A leucine sat in a loop on the target's surface, its oily side chain within reach of a binder. The target was a DegV domain-containing protein from Bacillota, possibly just one domain of it, and its partner was a helical minibinder of 87 residues. Every complex here was modeled, and every binding outcome was a prediction drawn from those models.

The target sequence: MKTIILTDSCCDLPLQFIEDNSDILDTIEMIFNINGKDYFDDFGKTLSHDEFYKYLRNGIIPSTAQISSYRIMQKFKKHYDKGNSLIYLPLTSGLSGTYNNAVLARNSFLEENPDADITVIDTFSASVGQGILVIHAVEMLRDGISKDDVINWLEENKFKTNHWFAVKDLMYLKKGGRISSTTATVGTLLNVKPIIIVNDKGELRSYTNVRGRKKSLRFIFDKFKEHAVDIENTIVIIGHGNCLEDAYKLEQMIRSEFTPKKIVISELGSTIASHVGPDMIALAFVGNRRENK

The starting binder: SPEDFDVSEYMTPEEIAELQRLTEENLRAADGFGDDFDEMSEAEYEFLVRVIRRSGRRIGSDLAVLEQLRIGLGFDEAEYDYLRRNL

A model of the two together, with the target as the first chain:
């Protein structure tokens, strides 16, 4: 019996990572809509990231949809028919109905297939923070760690997943209803960059405001230093919204003082970018207990 | 707190639009499209001083307005000190 990690495209992992691990990692695509046309968020295979970000920079704000229980059950059946166990790591319930649909799908599937081995874990994480949980799960399985020990590690460490997001402004998050409508926006006044975290309910919270991109990267780096533990054994993901040069700047800051086990740089996919806009920089890692504001 | 900050309590829509224009002018003058220029221009500082004084007369304290703008707009120590000294 083989254990498969299932996640959605909101994990924002590089396509290369997905393809290199396709023997034990499967994905299910979110759907986004531009001008009445639906696309799969499939890591840029159908609509390239270059084309997607052109729409975004031209002022188009796509809509997105949660993953239906029907589509989730099709993935459950696929792996059940192969005799596989599943660990499903969806986008946080704080931002999408996908987790709840996964629970419904699991309960329905077990009614007809009571021997199915399916675990659904609410990640309380998004984007590269969801992605860092997936990387750890995949690496543990490759190291011969048991399914039950992987599940226990995920449950014990999901609130140690630190998310530090610097967005250009809050407009996209407010229009998509993923941050409180009462959170005031400063737009692009004085080049202010809102800093966003994920709280213990898996919701996005405005943490502070930092004036200027250079200072916002410094702020995020300082938070990495504060919250990272055992840095030589830490995996770090730097996510970017079509602003690779800024991701390299943050990588250089980290490497100038530290040697993490691995630094992954990943471009944010179309679902996450529809809600955060272009030019977000994200840092995610498993460290000490994340801040809950 | 940043979540409670509402710039419209301290600036009129016309003032917000003017500050946005001044920000855009400063970024263009910096000639750094891929580089996030962090320094406020003299024009931005002078405009903020005027806004803080006007809003401070209404609210009753220039320093209270400055402190709220510091939190909401993310001023660093040097920027805060410059504004405070010029009130």
């Amino acid at each position: 019996m083989k254990t498969i990690i299932l996640t959605d495209s909101c994990c924002d992992l590089p396509l290369q990572f997905i393809e290199d691990n396709s023997d034990i990692l499967d994905t299910i695509e979110m759907i986004f809509n531009i001008n009445g046309k639906d696309y799969f968020d499939d890591f840029g295979k159908t609509l390239s990231h270059d084309e997607f970000y052109k729409y975004l920079r031209n002022g188009i704000i796509p809509s997105t949809a949660q993953i239906s229980s029907y589509r989730i059950m099709q993935k459950f059946k696929k792996h059940y028919d192969k005799g596989n166990s599943l660990i499903y790591l969806p986008l946080t319930s704080g931002l999408s109905g996908t987790y709840n649909n996964a629970v419904l799908a699991r309960n329905s599937f077990l009614e007809e297939n009571p021997d199915a081995d399916i675990t659904v874990i609410d990640t309380f994480s998004a984007s590269v923070g969801q992605g860092i949980l997936v990387i750890h799960a995949v690496e543990m399985l490759r190291d011969g760690i048991s399914k039950d020990d992987v599940i226990n590690w995920l449950e014990e460490n999901k609130f140690k997943t630190n998310h530090w997001f610097a967005v250009k402004d809050l407009m996209y998050l407010k229009k998509g209803g993923r941050i409180s409508s009462t959170t005031a926006t400063v737009g692009t006044l004085l080049n202010v960059k809102p800093i966003i975290i994920v709280n213990d309910k898996g919701e996005l919270r405005s943490y502070t405001n930092v004036r200027g991109r250079k200072k916002s990267l410094r702020f995020i780096f300082d938070k990495f230093k504060e919250h990272a533990v055992d840095i030589e054994n830490t995996i770090v993901i730097i996510g970017h919204g079509n602003c690779l040069e800024d991701a390299y700047k943050l990588e250089q800051m980290i490497r100038s003082e530290f040697t993490p086990k691995k630094i992954v740089i990943s471009e944010l996919g179309s679902t996450i970018a529809s809600h955060v806009g272009p030019d977000m920089i994200a840092l995610a890692f498993v460290g000490n207990r994340r801040e809950n504001k | 707190s940043p979540e409670d900050f509402d710039v419209s309590e301290y600036m009129t829509p016309e003032e917000i639009a003017e500050l946005q224009r001044l920000t855009e002018e400063n970024l263009r003058a910096a000639d750094g499209f891929g580089d996030d220029f962090d320094e406020m221009s003299e024009a931005e500082y002078e405009f903020l001083v005027r806004v803080i004084r006007r809003s401070g007369r209404r609210i009753g304290s220039d320093l209270a307005v400055l402190e709220q703008l510091r939190i909401g707009l993310g001023f660093d120590e040097a920027e805060y000190d410059y504004l405070r000294r010029n009130l």

That leucine was the target's L190. With V186, L189 and V192 it formed a hydrophobic patch, beside a positively charged stretch containing R211, K214 and K215. Every residue numbered above 87 belonged to the target, and every substitution was in the binder. Each variant was built from, and compared with, the working design, meaning the best so far.

We began with E39->I/L73->K. E39, in a loop, only grazed the target's R211, while L73, in the third helix, lay against V186, L190 and V192. Predicted binding was far weaker, and the model could not place the binder reliably. Putting a charged lysine against a hydrophobic patch seemed the likelier cause, though the two substitutions were not separated.

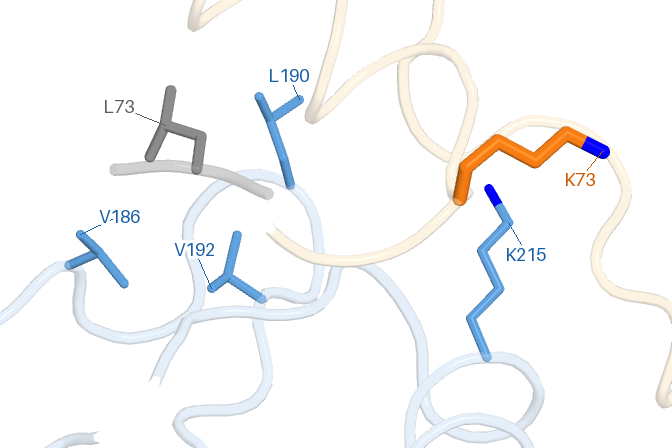
L73->K laid onto the earlier pose near V186, L190, V192 and K215, with the old side chain gray, the new one orange and target residues blue. Throughout, dashed lines are the polar contacts of just the one model drawn; the text goes by what most predictions agree on, which may be fewer bonds.

In F5->V/D38->L, both positions lay in loops. F5 had rested on V186, and D38 had touched K215 and hydrogen-bonded through its backbone to R211. This variant ranked lower. The pose shifted, leaving V5 just brushing T183 and L38 against N191, and the binder's P2, E3 and L19 lost contacts. A smaller hydrophobe may have covered V186 poorly, and leucine offered the basic stretch no complementary charge.

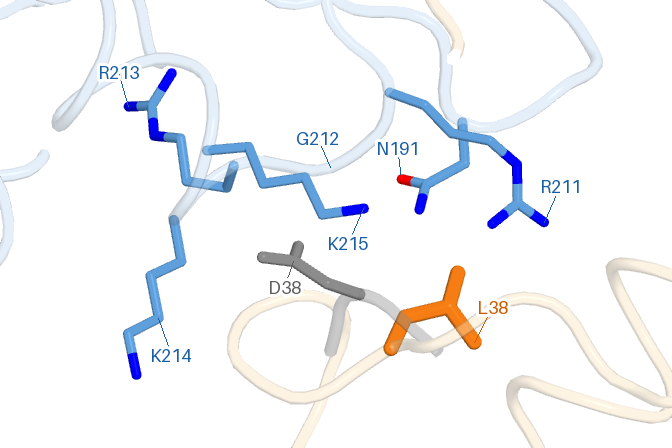
D38->L, with the target's N191 and R211 through K215.

Next came D38->W/E79->R. D38 sat by R211 and K215, and E79, in the fourth helix, formed salt bridges with both. The pair was predicted to impair binding severely. No trustworthy arrangement emerged, plausibly because the binder had given up two acids and now presented a positive charge to a positive surface.

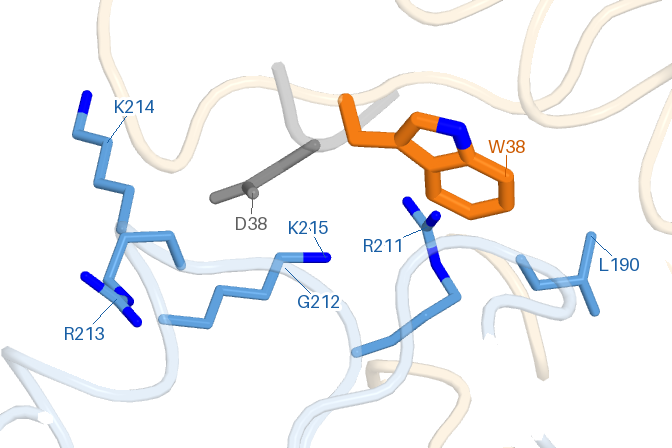
D38->W laid onto the earlier pose, with L190 and R211 through K215.

E3->S/F75->I changed two loop residues: E3 had touched S206 and hydrogen-bonded to its backbone, and F75 had leaned on L190. Predicted binding was weaker. S3 made a backbone hydrogen bond to T182, while I75 found no lasting contact. In the first helix, L19 left L189 and T23 lost its bond to the L190 backbone. A looser hold on the leucine loop may have outweighed the contacts gained elsewhere.

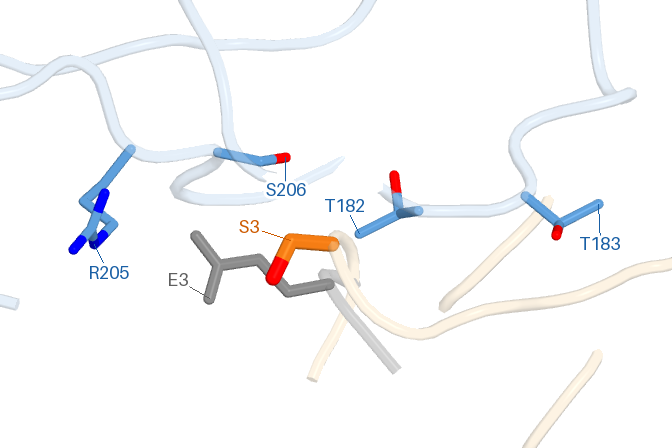
E3->S, with the target's T182, T183, R205 and S206.

With D38->Q/M40->R, the aspartate beside K215 changed together with a loop methionine that bridged L190 and R211. The variant ranked lower, and its placement was too uncertain for contacts to be read. Chemically, it had removed a negative charge and added a positive one near R211, which could have been unfavorable.

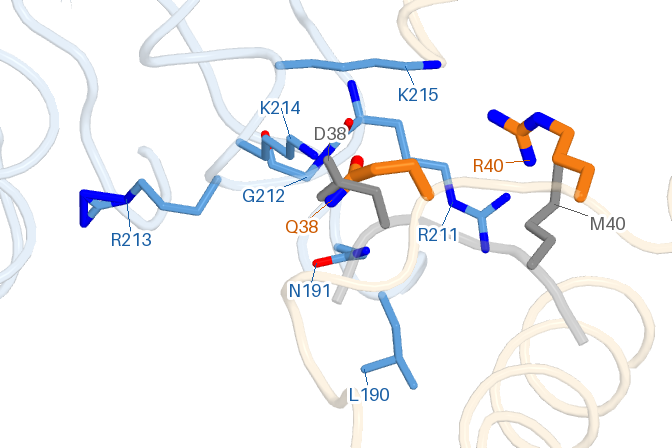
D38->Q/M40->R, with L190, N191 and R211 through K215.

M40->I/L73->M exchanged hydrophobes at two positions that both touched L190, with M40 also reaching R211 and L73 also reaching V186 and V192. Predicted binding was essentially unchanged. I40 kept only R211 and M73 only L190. Both positions apparently tolerated other nonpolar shapes, although the contacts did not explain why the losses cost so little. The working design stayed as it was.

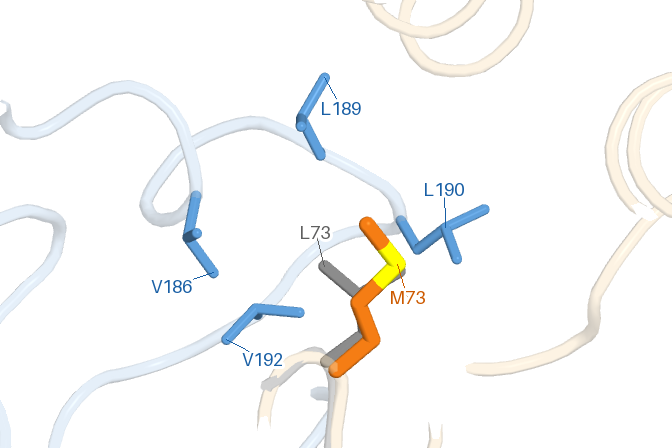
L73->M, with the target's V186, L189, L190 and V192.

E39->K/L48->Y involved two marginal contacts: E39 at the edge of R211, and L48, in the second helix, at the edge of L190. Together they were predicted to impair binding greatly, and the model settled on no dependable pose. Lysine may have been repelled by R211, or the larger tyrosine may have disturbed the binder's own packing.

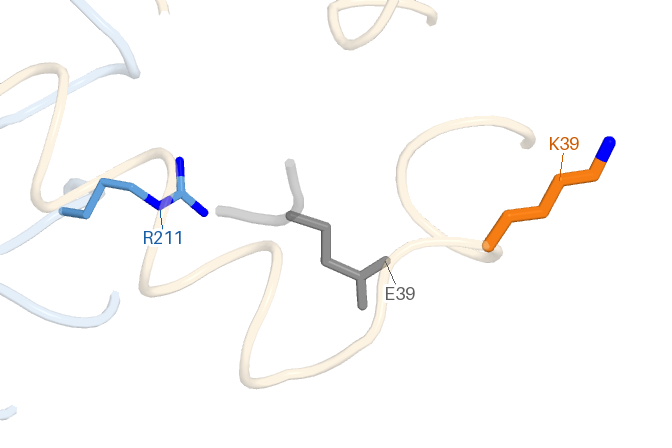
E39->K laid onto the earlier pose, beside the target's R211.

Then came F5->N/E44->G. F5 covered V186, and E44, in the second helix, lay against L190. This variant ranked far lower, with no reliable placement. Both substitutions removed carbon from the hydrophobic patch, and glycine tends to destabilize helices, so either could have contributed.

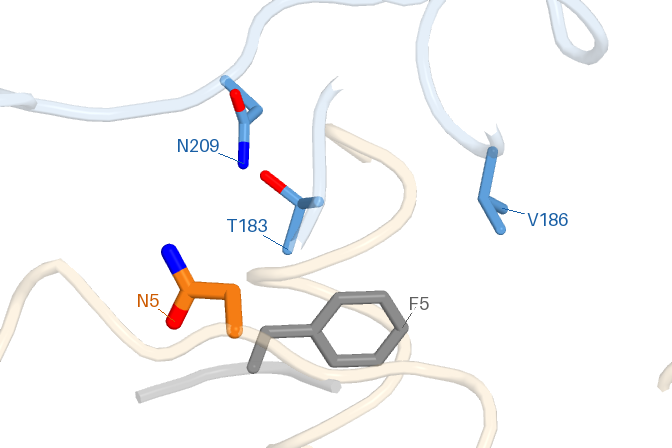
F5->N, with the target's T183, V186 and N209.

L73->F/N86->R paired the leucine over V186, L190 and V192 with a fourth-helix asparagine that had no regular target contact. Predicted binding was stronger. F73 kept the leucine's partners and added L189, while R86 stayed clear of the target. The binder's E3 also gained a backbone bond with A184, and F75 reached R211. Fuller coverage by the aromatic ring was a plausible reason, though this pair alone could not establish it. Both substitutions entered the working design.

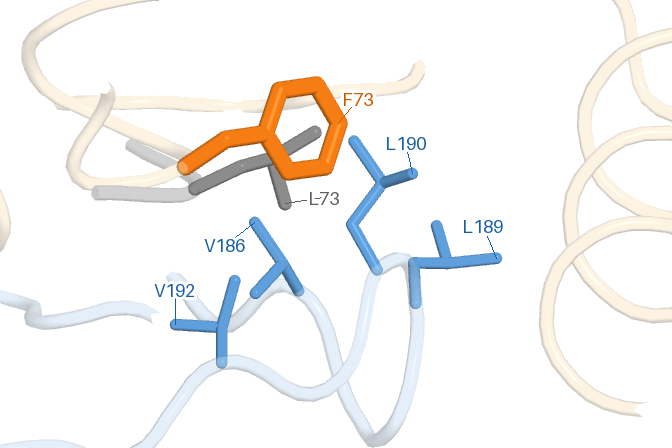
L73->F, with the target's V186, L189, L190 and V192.

T23->N altered a first-helix threonine that touched L190 and hydrogen-bonded to its backbone. It was predicted to impair binding. Asparagine preserved both interactions, so the local contacts offered little explanation. Elsewhere, the binder's Q20 lost its hydrogen bond to T188 and D35 its backbone bond to N191, suggesting a subtle change in how the binder sat.

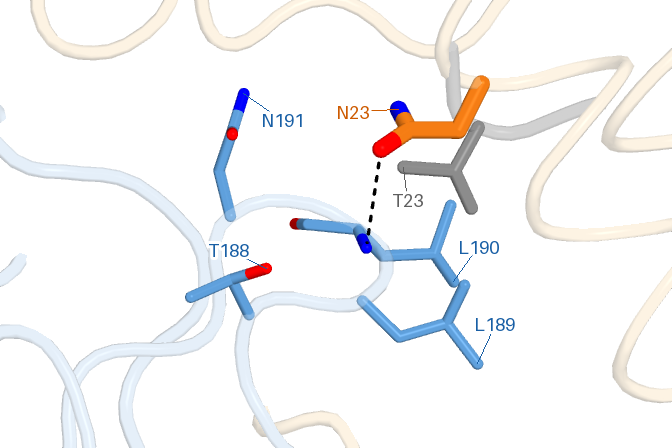
T23->N, with the target's T188 through N191.

In L19->F/D38->E, the first-helix leucine had lain against L189 and L190, while D38 had a backbone bond to R211 and, in this working design, a salt bridge with K215. The variant ranked lower. E38 lost that salt bridge but hydrogen-bonded to the backbone of R213, K214 and K215. F19, however, made no sustained contact, and T23 lost its bond to L190. The ring may have fitted poorly where leucine had nestled, outweighing the new bonds.

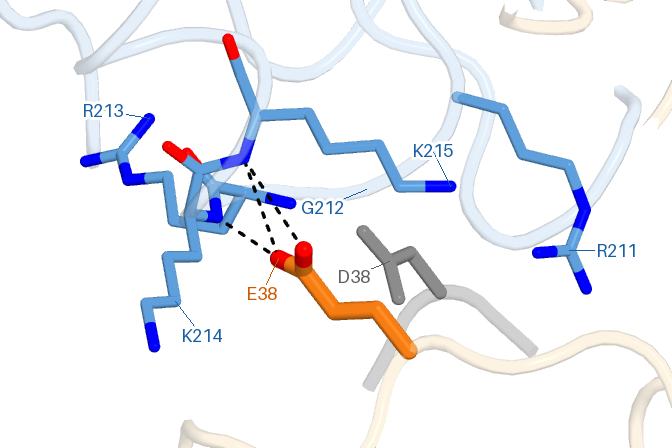
D38->E, with the target's R211 through K215.

M40->E/D76->W replaced the methionine between L190 and R211 and a loop aspartate that was salt-bridged to K215. Predicted binding became much weaker. E40 no longer held the target, and W76 lay against K215 without the charge pairing. The binder's D35 also lost its links to N191 and K193. Giving up hydrophobic contact and a salt bridge together probably accounted for the drop.

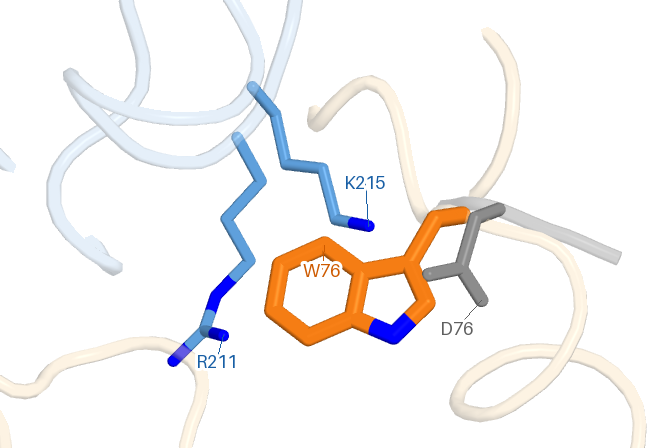
D76->W, with the target's R211 and K215.

F73->L restored the original residue where phenylalanine spanned V186, L189, L190 and V192, leaving R86 in place. It ranked lower. Leucine kept the other partners but no longer reached L189. Because this substitution stood alone, it supported crediting the earlier gain to the ring's broader coverage, and F73 was retained.

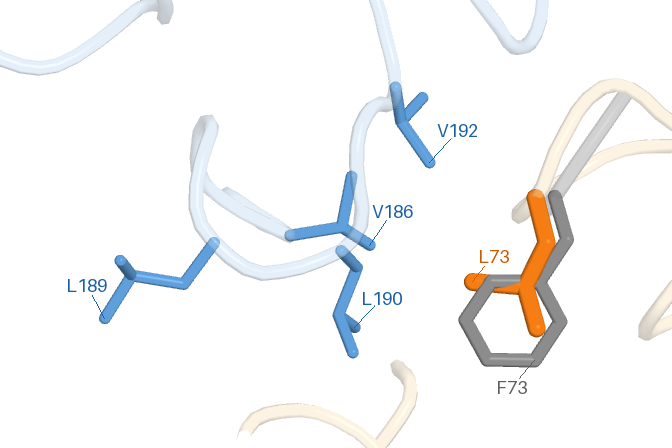
F73->L, with the target's V186, L189, L190 and V192.

L19->K changed only the binder leucine that met L189 and L190. Predicted binding was weaker. K19 made no persistent contact, and along the same helix Q20 left L189 and T23 lost its bond to L190. Since the hydrophobic phenylalanine had also lost contact here, the position seemed to depend on leucine's shape as well as its nonpolar character.

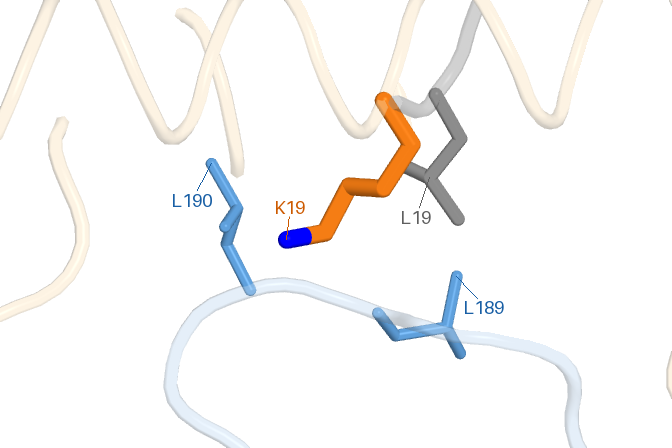
L19->K, with the target's L189 and L190.

L19->D put an acid at the same spot against L189 and L190. This was predicted to impair binding sharply, and the binder could not be placed with confidence. Aspartate holds its charge close to the backbone, lacks lysine's long carbon chain and favors helices less, which could explain the larger penalty.

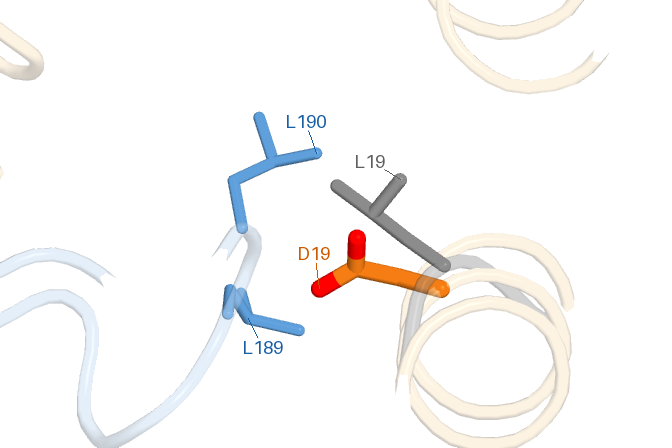
L19->D laid onto the earlier pose, beside L189 and L190.

F33->N changed a loop residue that had no consistent contact with the target. The variant ranked higher. N33 did not engage the target either, but nearby D38 now touched G212 and hydrogen-bonded to the backbone of R213 and K214. The binder's D36 also ceased to sit near the like-charged D246, while D35 and F37 gave up backbone bonds to N191. The benefit was probably indirect, through a rearranged loop, and N33 joined the working design.

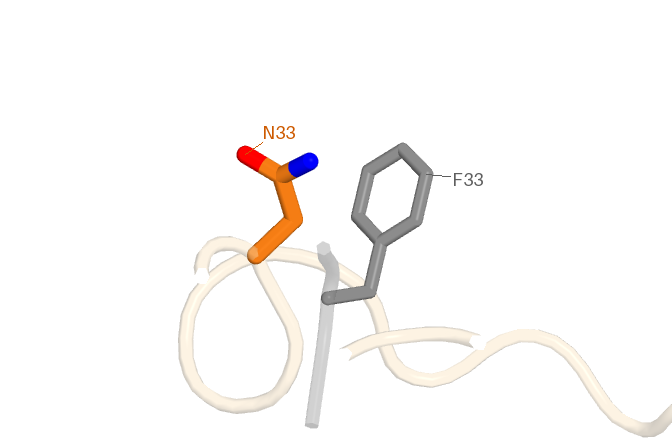
F33->N, with no target residue close enough to be drawn.

E79->R, on its own, reversed the charge of the glutamate that formed salt bridges with R211 and K215. Predicted binding was far weaker. R79 sat close to those same positive residues, and D38 lost its contacts with G212 and the R213 backbone. Repulsion in place of attraction was the likely cause, and it may also have contributed to the earlier result for D38->W/E79->R.

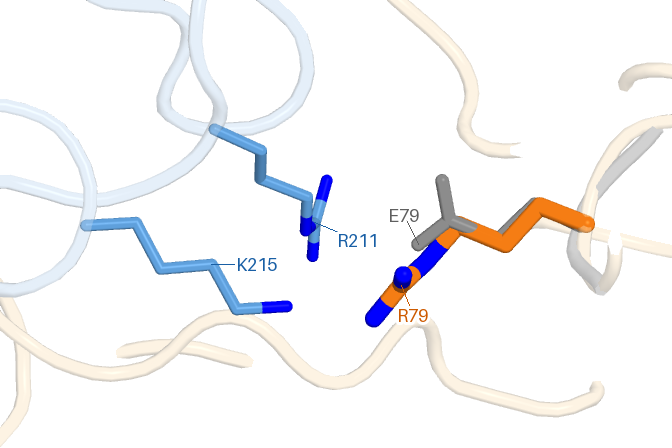
E79->R near R211 and K215, with the old binder laid onto the new pose.

The best design overall carried F33->N/L73->F/N86->R. It ranked far higher than the starting binder, and its interface was predicted with confidence.

Its sequence: SPEDFDVSEYMTPEEIAELQRLTEENLRAADGNGDDFDEMSEAEYEFLVRVIRRSGRRIGSDLAVLEQLRIGFGFDEAEYDYLRRRL

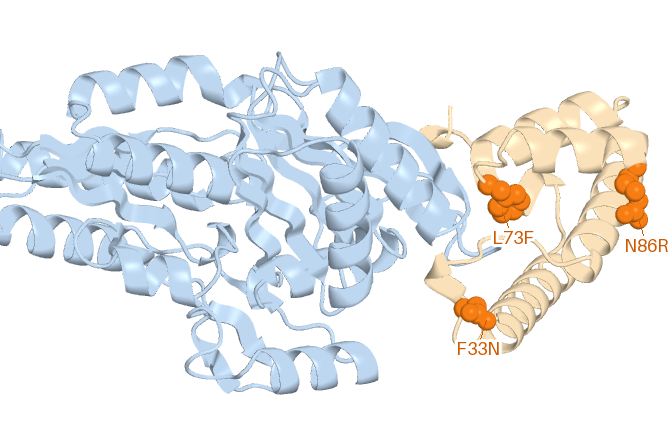
The final complex, with the target pale blue, the binder pale orange and side chains that differ from the start as orange spheres.

So what did this target want? The predictions favored, first, close nonpolar coverage of L190 and its neighbors. That meant phenylalanine at binder position 73, broad enough to reach L189, and leucine at 19, with threonine preferred over asparagine at 23. F5, M40 and F75 completed the cover, although they were changed only in pairs and their individual importance remained less certain.

Second, the predictions favored acids facing the target's basic stretch. The clearest case was E79, paired with R211 and K215. D76 also paired with K215, and D38 hydrogen-bonded to the backbone from R213 to K215. That arrangement of D38 appeared with asparagine at 33, a reminder that a residue outside the interface could still matter.

The things to avoid, by these predictions, were charged side chains against the hydrophobic patch, positive charge facing R211 and K215, and the assumption that a bigger hydrophobe always helps: phenylalanine extended the contact at 73 but lost it at 19.